# Minibinder mutants against ribosomal protein bS6

The target was the bacterial small ribosomal subunit protein bS6.

Target sequence: MNNYEVVFIVRPDADENIIKGTIQKVSETVGNLKGQIIKTEEWGKRRLAYAIKKHSEGNYIMVNMSSTPETCKEVERVLRLSEDVIRYQAVRKVEEKTTRKTKKKTTSAHKETNDERKPE

Starting binder: NRELIRRLRAAIRKLDAGDLAAIEEVVSSAFFQRLSSEIRRELLLVSVDAFGEEPLGSADERRRFRREFRAVLERAIREAEAQ

Co-folded model of the target and the binder:
């Protein structure tokens, strides 16, 4: 289980039902896949740094959740397929003071030198 | 807090070197939760604009997002120093 923050932007002309429906769909996706919503924050309508899909504003929502990586991927797919979501980003949070990181690395591998492909 | 400030300054140095991955590193880091909620919100706003579904292509856009993110990090440092 990892901790994720997922920020997504809903088109500015979406009414409250569309915004809440999108949040609900994310929450249902997480719950159906045995994740847990930690909190949801509506950050309101804000101006975008540049226009996205002809919009200069959007409704920003942040969902903090605990889930597997596969569940996070499914949330991303749901947001990608939504006609009301114009942008999203999921970010995994890393615990502070966890110092038992093992350095495993070793070896093996193979190094690939360069992959210049011959033209076909 | 000294360690928080050190981490924030390290992120600024990466941004100044042109490393946009520093944006994602900050918002996914454990120290991010030690920032005020206003600072966290502003950093996430810039991050989602910079790294949404489609990656940014233009050098002007990338420079603008680095500058915006950097400014919020500097404000976070000033808040931590006032503590």
């Amino acid at each position: 289980m990892n901790n994720y923050e997922v920020v997504f932007i809903v088109r500015p002309d979406a009414d409250e039902n569309i915004i809440k429906g999108t949040i609900q769909k994310v929450s249902e996706t997480v719950g159906n896949l045995k994740g847990q919503i930690i909190k949801t924050e509506e950050w309101g309508k804000r101006r975008l740094a540049y226009a996205i899909k002809k919009h200069s504003e959007g409704n920003y929502i942040m969902v903090n959740m605990s889930s597997t990586p596969e569940t996070c991927k499914e949330v991303e797919r749901v947001l990608r397929l939504s006609e009301d979501v114009i942008r999203y980003q999921a970010v995994r949070k890393v615990e502070e003071k966890t110092t038992r990181k093992t350095k495993k690395k070793t070896t093996s591998a193979h190094k690939e030198t360069n992959d210049e492909r011959k033209p076909e | 807090n000294r360690e928080l400030i050190r981490r924030l300054r390290a992120a600024i140095r990466k941004l100044d070197a042109g490393d946009l991955a520093a944006i994602e590193e900050v918002v996914s880091s454990a120290f991010f939760q030690r920032l005020s909620s206003e600072i966290r919100r502003e950093l996430l706003l810039v991050s989602v604009d910079a790294f949404g579904e489609e990656p940014l292509g233009s050098a002007d856009e990338r420079r603008r997002f680095r500058r915006e993110f950097r400014a919020v990090l500097e404000r976070a440092i000033r808040e931590a120093e006032a503590q």

All structures and outcomes here were computed, not measured.

## Mutant 1

Arg41Tyr in helix 4 was combined with the loop mutations Gly52Ile and Glu53Gln. The starting binder had no reliable placement on the target, so the old residues' contacts were unknown. The mutant came out behind in the prediction. It could not be placed either, and the start remained the current lead.

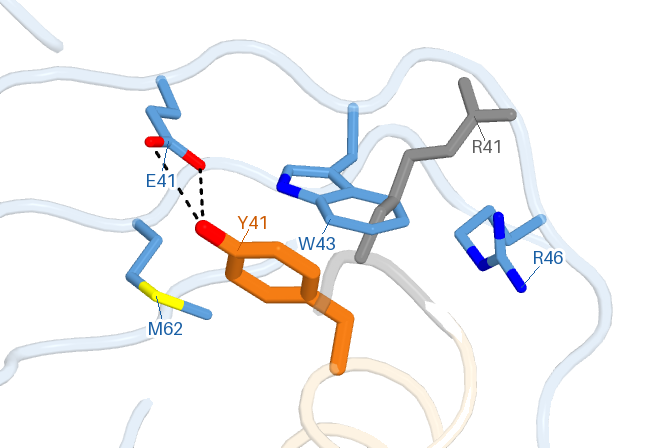
Binder mutation Arg41Tyr, with the old side chain gray, the new one orange, and target Glu41, Trp43, Arg46 and Met62 blue. The close-ups each come from a single predicted structure, whose polar contacts are dashed; the text counts only contacts that most of the models share.

## Mutant 2

Gln33Arg in helix 3 accompanied Leu44Phe and Ser47Ala in helix 4. Together they were predicted to be deleterious. No dependable binding mode emerged to explain why.

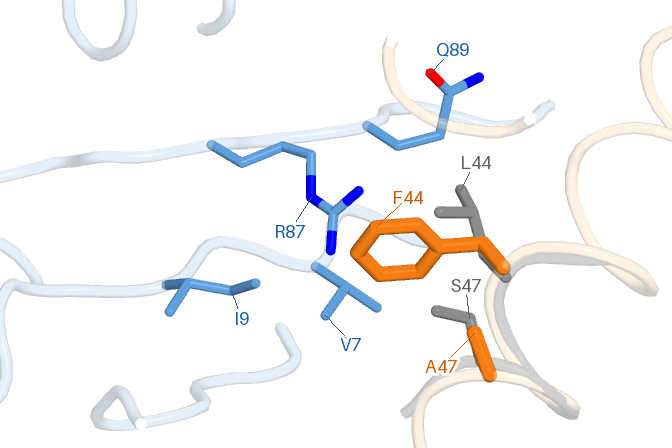
Leu44Phe and Ser47Ala near target Val7, Ile9, Arg87 and Gln89, with the old binder superimposed on the new pose.

## Mutant 3

Val72Ile added a carbon to a hydrophobic side chain in helix 5. This conservative mutation was predicted to be neutral and was not kept. The binder's placement stayed uncertain.

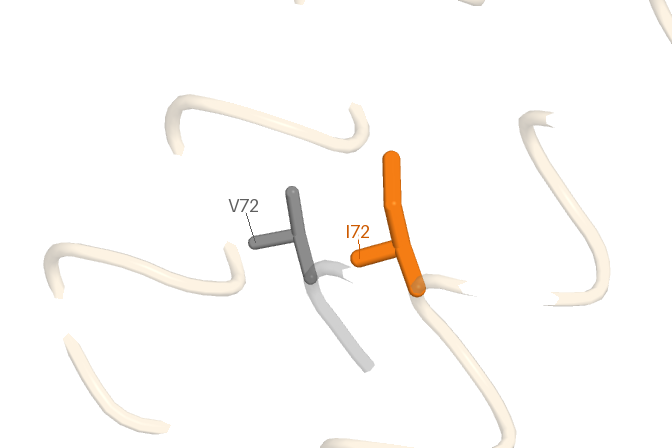
Val72Ile, with no target residue near enough to draw.

## Mutant 4

Ala30His in helix 3 and Ala50Trp in helix 4 introduced rings, while Arg41Glu reversed a charge in helix 4. The prediction put this mutant behind the current lead. With neither complex well defined, the cause remained open.

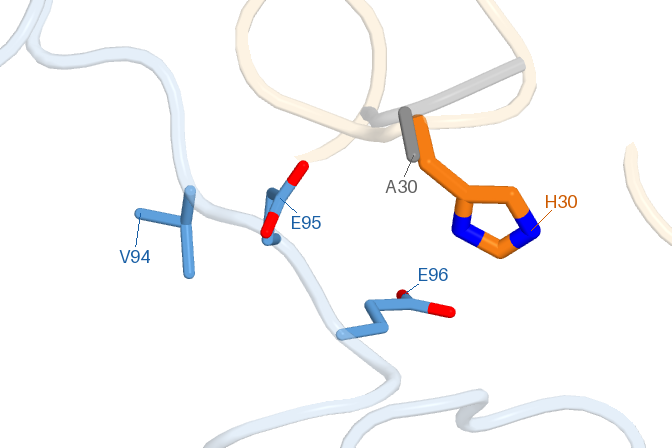
Ala30His beside target Val94, Glu95 and Glu96.

## Mutant 5

Arg41Leu alone exchanged the same helix 4 charge for a hydrophobic side chain. It was predicted to be deleterious, again without a trustworthy pose. Every replacement of binder Arg41 had fallen behind, suggesting that arginine was useful there.

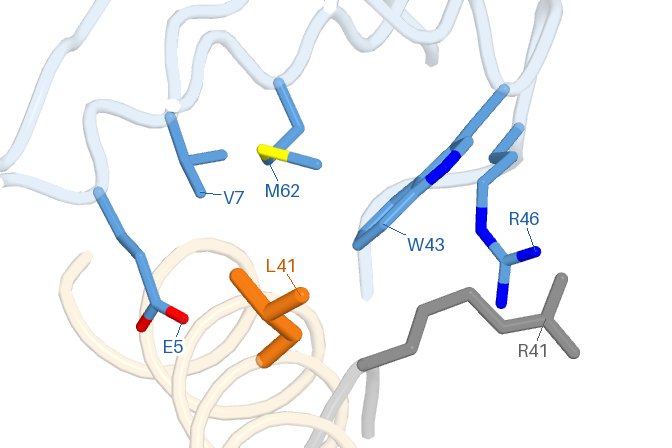
Arg41Leu among target Glu5, Val7, Trp43, Arg46 and Met62.

## Mutant 6

Phe51Tyr added a hydroxyl to a ring in the loop after helix 4. The mutant came out far ahead in the prediction and became the current lead. The binder now adopted a credible pose, in which its Tyr51 rested against target Gln89 and hydrogen-bonded through its backbone to target Arg87. A more polar ring may have suited these polar surroundings, although no specific hydroxyl contact explained the gain.

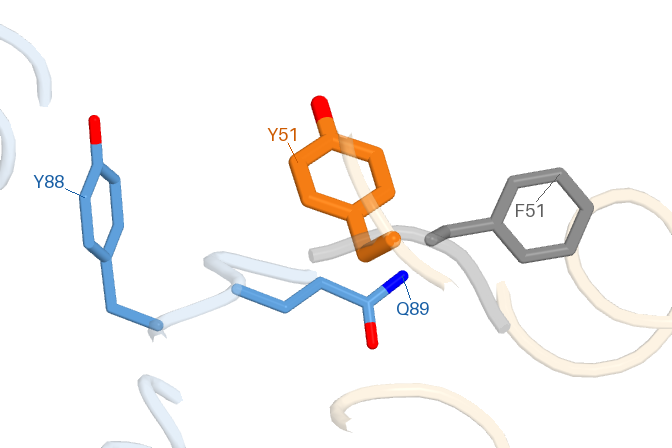
Phe51Tyr beside target Tyr88 and Gln89.

## Mutant 7

Ala30Asn and Phe31His in helix 3 were joined by the loop mutation Glu53Tyr. Binder Ala30 had lain against target Val94 and Glu96, while Phe31 had grazed target Glu96 and Glu53 had grazed target Arg87. The set was predicted to be deleterious.

On the binder, Asn30 kept the same neighbors, His31 had no stable target contact, and Tyr53 leaned on target Arg87. Binder Arg40 gained a salt bridge to target Glu5, but Tyr51 lost its backbone hydrogen bond. Removing the hydrophobic Phe31 may have loosened the binder's own packing, though its effect was not isolated.

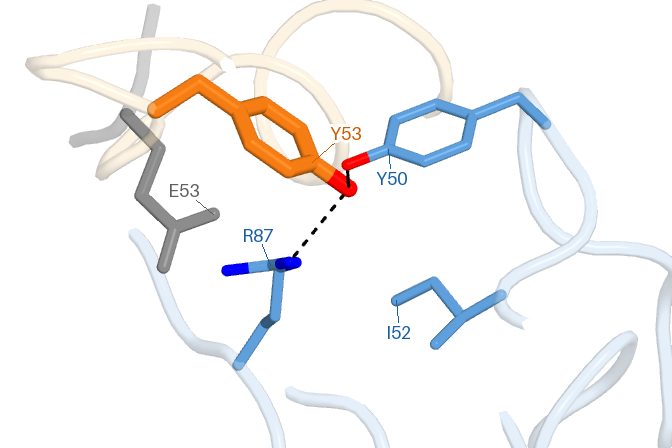
Glu53Tyr near target Tyr50, Ile52 and Arg87.

## Mutant 8

Glu24Asp shortened a helix 2 side chain that had only brushed target Gln89. The mutant fell far behind in the prediction and could no longer be placed reliably. So faint a contact did not explain the loss, but the unchanged charge pointed to shorter reach or aspartate's poorer fit in helices.

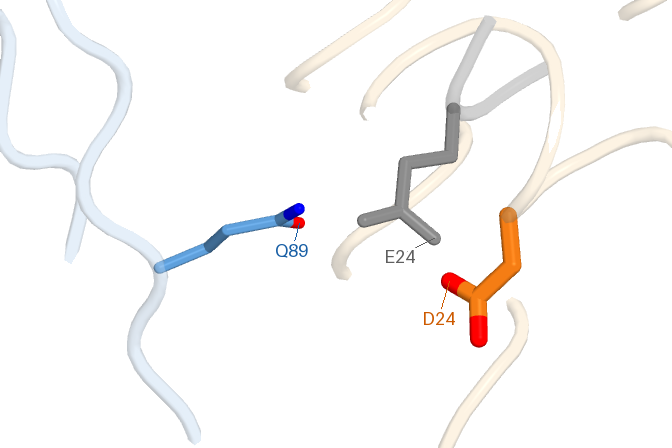
Glu24Asp beside target Gln89.

## Mutant 9

Asp49Gln put a longer, uncharged side chain in helix 4. The aspartate had touched target Leu48 and Ala49, hydrogen-bonding to the target's Ala49 backbone and Tyr60, while its own backbone bonded to target Tyr50 and Arg87. The mutation was predicted to be strongly beneficial and was carried forward.

Gln49 retained those hydrogen bonds and now nestled against target Leu48 and Ile52. Binder Leu45 gained a backbone hydrogen bond to target Tyr60, while Tyr51 lost its bond to target Arg87. A neutral amide was probably easier than a carboxylate to bury against this hydrophobic target loop.

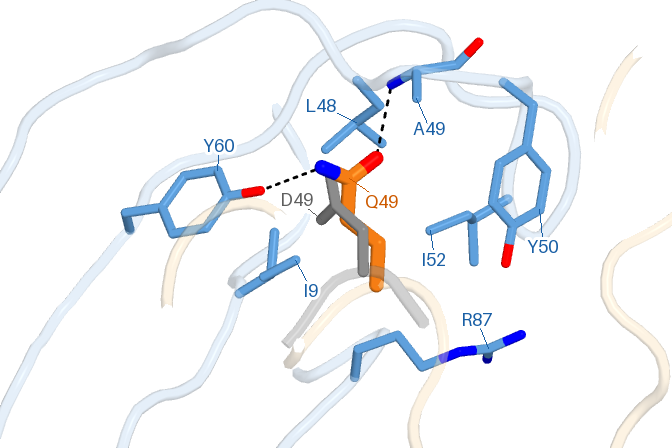
Asp49Gln among target Leu48, Ala49, Tyr50, Ile52, Tyr60 and Arg87.

## Mutant 10

Val48Asp introduced a charge into helix 4. The valine had sat on target strand residues Val7, Ile9, Tyr60, Arg87, Tyr88 and Gln89, its backbone hydrogen-bonded to the last. This mutant came out far behind in the prediction. The pose became uncertain, probably because the largely nonpolar patch could not compensate for stripping water from aspartate.

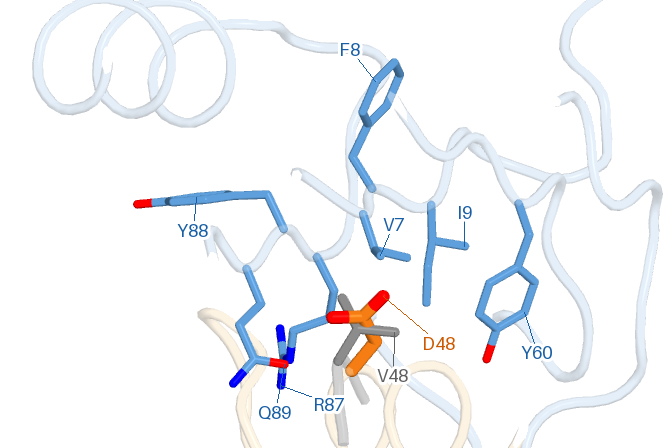
Val48Asp superimposed on the earlier pose, amid target Val7, Ile9, Tyr60, Arg87, Tyr88 and Gln89.

## Mutant 11

Val48Leu enlarged the same residue, alongside Gln33Phe and Arg34Gly in helix 3. Binder Gln33 had contacted target Lys93, and Arg34 had formed a salt bridge with target Glu96. The combination was predicted to be strongly deleterious and gave no reliable pose. Leucine may have crowded the valine's site, or glycine may have weakened the helix while removing the salt bridge.

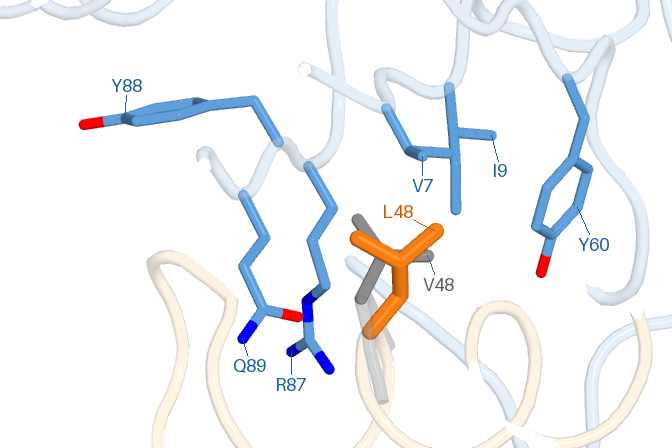
Val48Leu among target Val7, Ile9, Tyr60, Arg87, Tyr88 and Gln89.

## Mutant 12

Gly57Leu added a side chain at a loop position that had lacked any lasting target contact. It came out ahead in the prediction and entered the current lead. Leu57 took over from binder Leu56 against target Tyr50, and binder Glu53 settled against target Arg87. The new leucine may have been better placed to cover the aromatic ring.

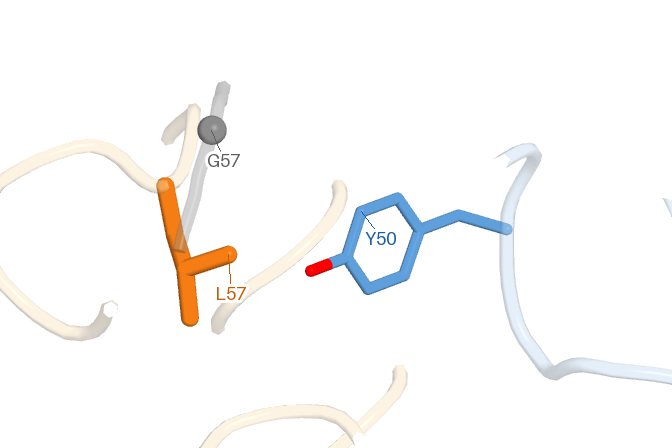
Gly57Leu beside target Tyr50, with the old binder superimposed on the new pose.

## Mutant 13

Leu44Arg replaced a helix 4 residue that had rested on target Val7 and Trp43. It was predicted to be neutral, so leucine stayed.

Arg44 kept those contacts, reached target Val91, formed a salt bridge with target Glu5 and hydrogen-bonded to the backbone and side chain of target Gln89. Binder Arg64 also gained packing against target Ala49. The cost of partly burying a flexible, charged side chain may have cancelled these additions.

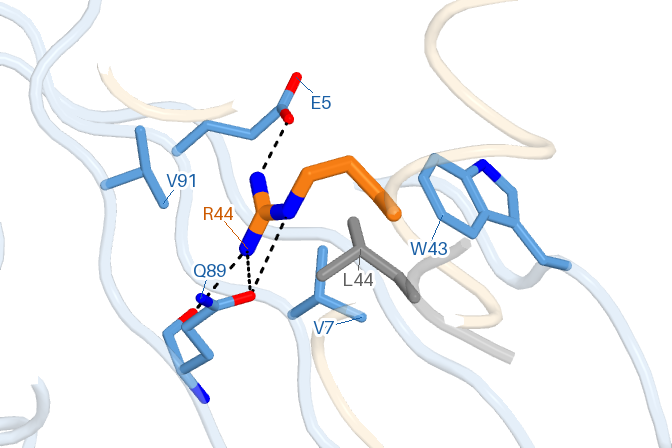
Leu44Arg among target Glu5, Val7, Trp43, Gln89 and Val91.

## Mutant 14

Leu44Val, Tyr51Ile and Phe65Lys altered helix 4, the following loop and helix 5. The old residues had contacted, respectively, target Val7 and Trp43, target Gln89, and target Ala49 and Tyr50. The prediction left this mutant far behind, with no dependable placement. Disturbing several packing sites at once was the likely cause, but their shares could not be separated.

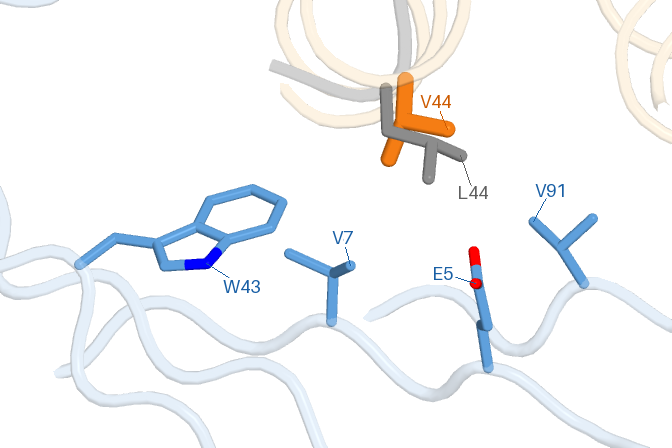
Leu44Val near target Glu5, Val7, Trp43 and Val91.

## Mutant 15

Gln33Glu and Gln49Met were combined with Arg64Phe in helix 5. On the binder, Gln33 had touched target Lys93, Gln49 and Arg64 had hydrogen-bonded to the target's Ala49 backbone, and Gln49 had also bonded to target Tyr50, Tyr60 and Arg87. These mutations were predicted to be strongly deleterious.

The pose shifted. Met49 still lay against target Leu48 and Ile52 but, of its hydrogen bonds, kept only the backbone one to target Arg87. Glu33 paired with target Lys93 but approached the like-charged target Glu5, and Phe64 met target Ala49 and Tyr50. Binder Arg41 gained a salt bridge to target Glu41 and Val48 a backbone bond to target Arg87, while binder Ala30, Glu53 and Leu57 lost packing contacts. Losing the Gln49 amide plausibly contributed, though this was not tested alone.

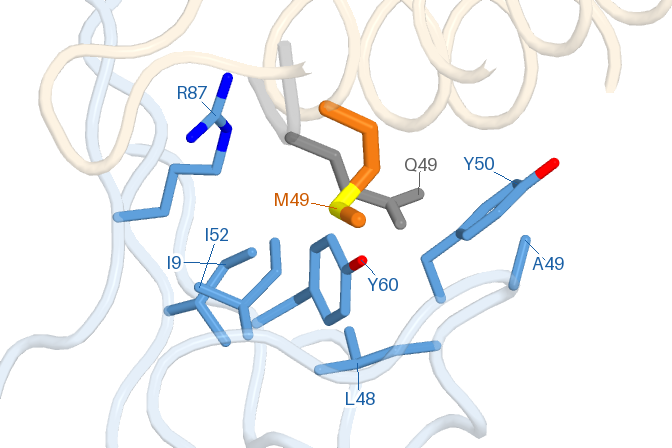
Gln49Met among target Leu48, Ala49, Tyr50, Ile52, Tyr60 and Arg87.

## Mutant 16

Ser37Lys and Leu45Met in helix 4 accompanied Glu53Gln in the loop. Binder Ser37 had no consistent target partner, Leu45 had lain against target Trp43, Arg46 and Tyr60, and Glu53 against target Arg87. The mutant came out ahead in the prediction, and all three mutations were kept.

Lys37 formed a salt bridge with target Glu41, despite the nearby positive charge of target Lys39. Met45 preserved leucine's contacts, and Gln53 added a hydrogen bond to target Arg87. Either new polar contact could have helped, although Glu53Gln had also been part of mutant 1, which fell behind.

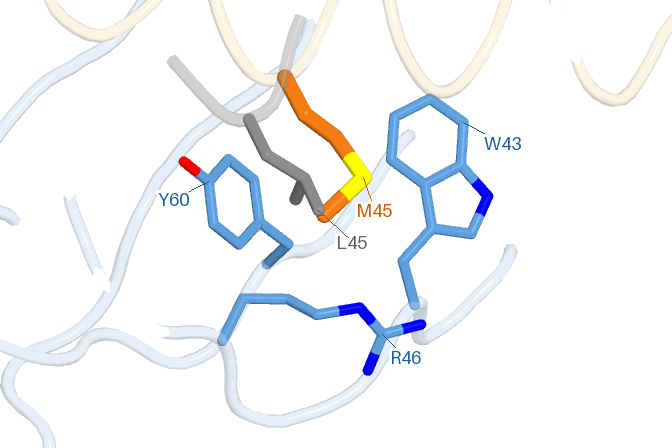
Leu45Met against target Trp43, Arg46 and Tyr60.

## Mutant 17

Arg34Gln in helix 3 joined Phe65Leu and Glu68Ala in helix 5. In the current lead, Arg34 only skimmed target Glu96, Phe65 covered target Ala49 and Tyr50, and Glu68 touched target Ala49. Predicted to be beneficial, the set was carried forward.

Gln34 hydrogen-bonded to target Glu96, Leu65 stayed on target Tyr50, and Ala68 scarcely reached target Ala49. Binder Val27 gained contact with target Val91, and Arg64 traded its hydrogen bond to target Ala49 for packing. Smaller helix 5 side chains may have let the binder settle more comfortably, but no single mutation could be credited.

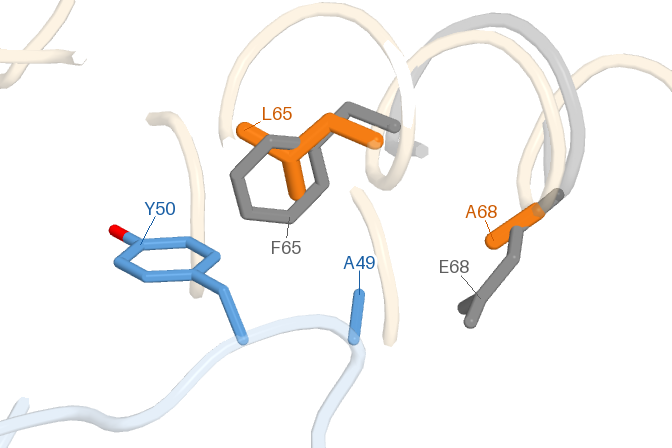
Phe65Leu and Glu68Ala beside target Ala49 and Tyr50.

## Mutant 18

Leu44Phe, Leu57Met and Leu65Phe replaced three binder leucines. The first had contacted target Val7 and Trp43, and the others target Tyr50. This mutant came out far behind in the prediction.

Phe44 lay against target Glu5, Val7, Gln89 and Val91, having left Trp43. Met57 and Phe65 remained on target Tyr50, but binder Val27 and Arg64 lost their recently gained packing. Since earlier leads had carried Phe65, a plausible cause was the rigid ring at binder position 44, where flexible arginine had been tolerated. Effects from the other mutations could not be excluded.

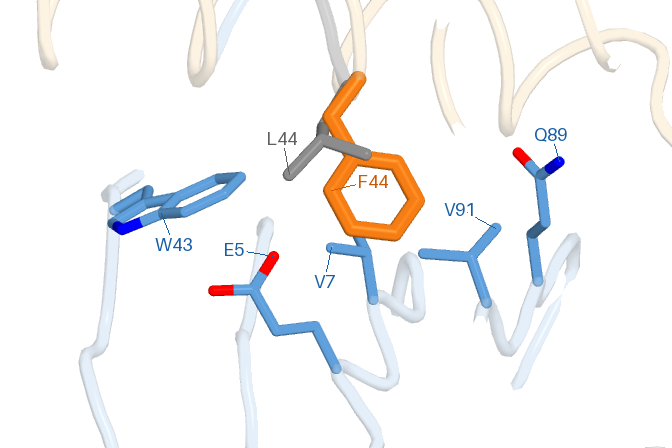
Leu44Phe among target Glu5, Val7, Trp43, Gln89 and Val91.

## The final design and what the predictions favored

Mutant 17 was the best overall, far ahead of the start in the prediction. It carried Arg34Gln, Ser37Lys, Leu45Met, Asp49Gln, Phe51Tyr, Glu53Gln, Gly57Leu, Phe65Leu and Glu68Ala, and its interface was modelled with confidence.

Final binder: NRELIRRLRAAIRKLDAGDLAAIEEVVSSAFFQQLSKEIRRELLMVSVQAYGQEPLLSADERRRLRRAFRAVLERAIREAEAQ

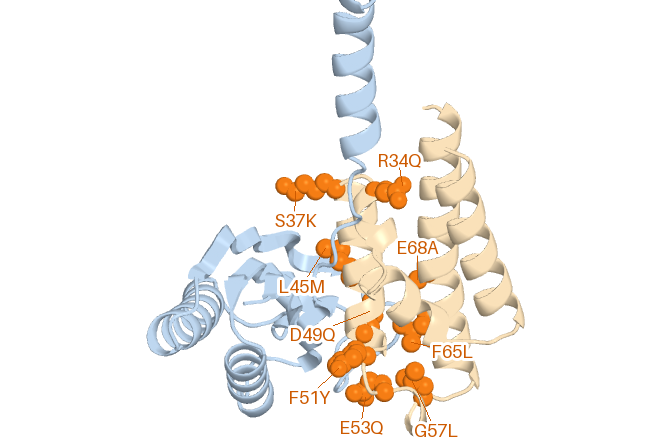
The final complex, with the target pale blue, the binder pale orange and side chains differing from the start as orange spheres.

The predictions favored a binder that laid helix 4 across the target's strands. The small, hydrophobic Val48 covered target Val7, Ile9 and Tyr60, while Leu44 and Met45 met target Trp43. The clearest individual gains came from a neutral, hydrogen-bonding glutamine at binder position 49 and a tyrosine at 51, followed by a leucine at 57 against target Tyr50.

Around this center, the predictions favored binder Leu65 on target Tyr50, a small residue at binder position 68, and polar partners for target charges: Gln34 for Glu96, Lys37 for Glu41 and Gln53 for Arg87. These were supported only in combination.

On the binder, the predictions disfavored aspartate at 48 or 24 and, in the starting design, leucine at 41. Less directly, they argued against phenylalanine or valine at 44, leucine at 48 and methionine at 49. Extra contacts alone, as with Arg44, did not ensure a better predicted interface.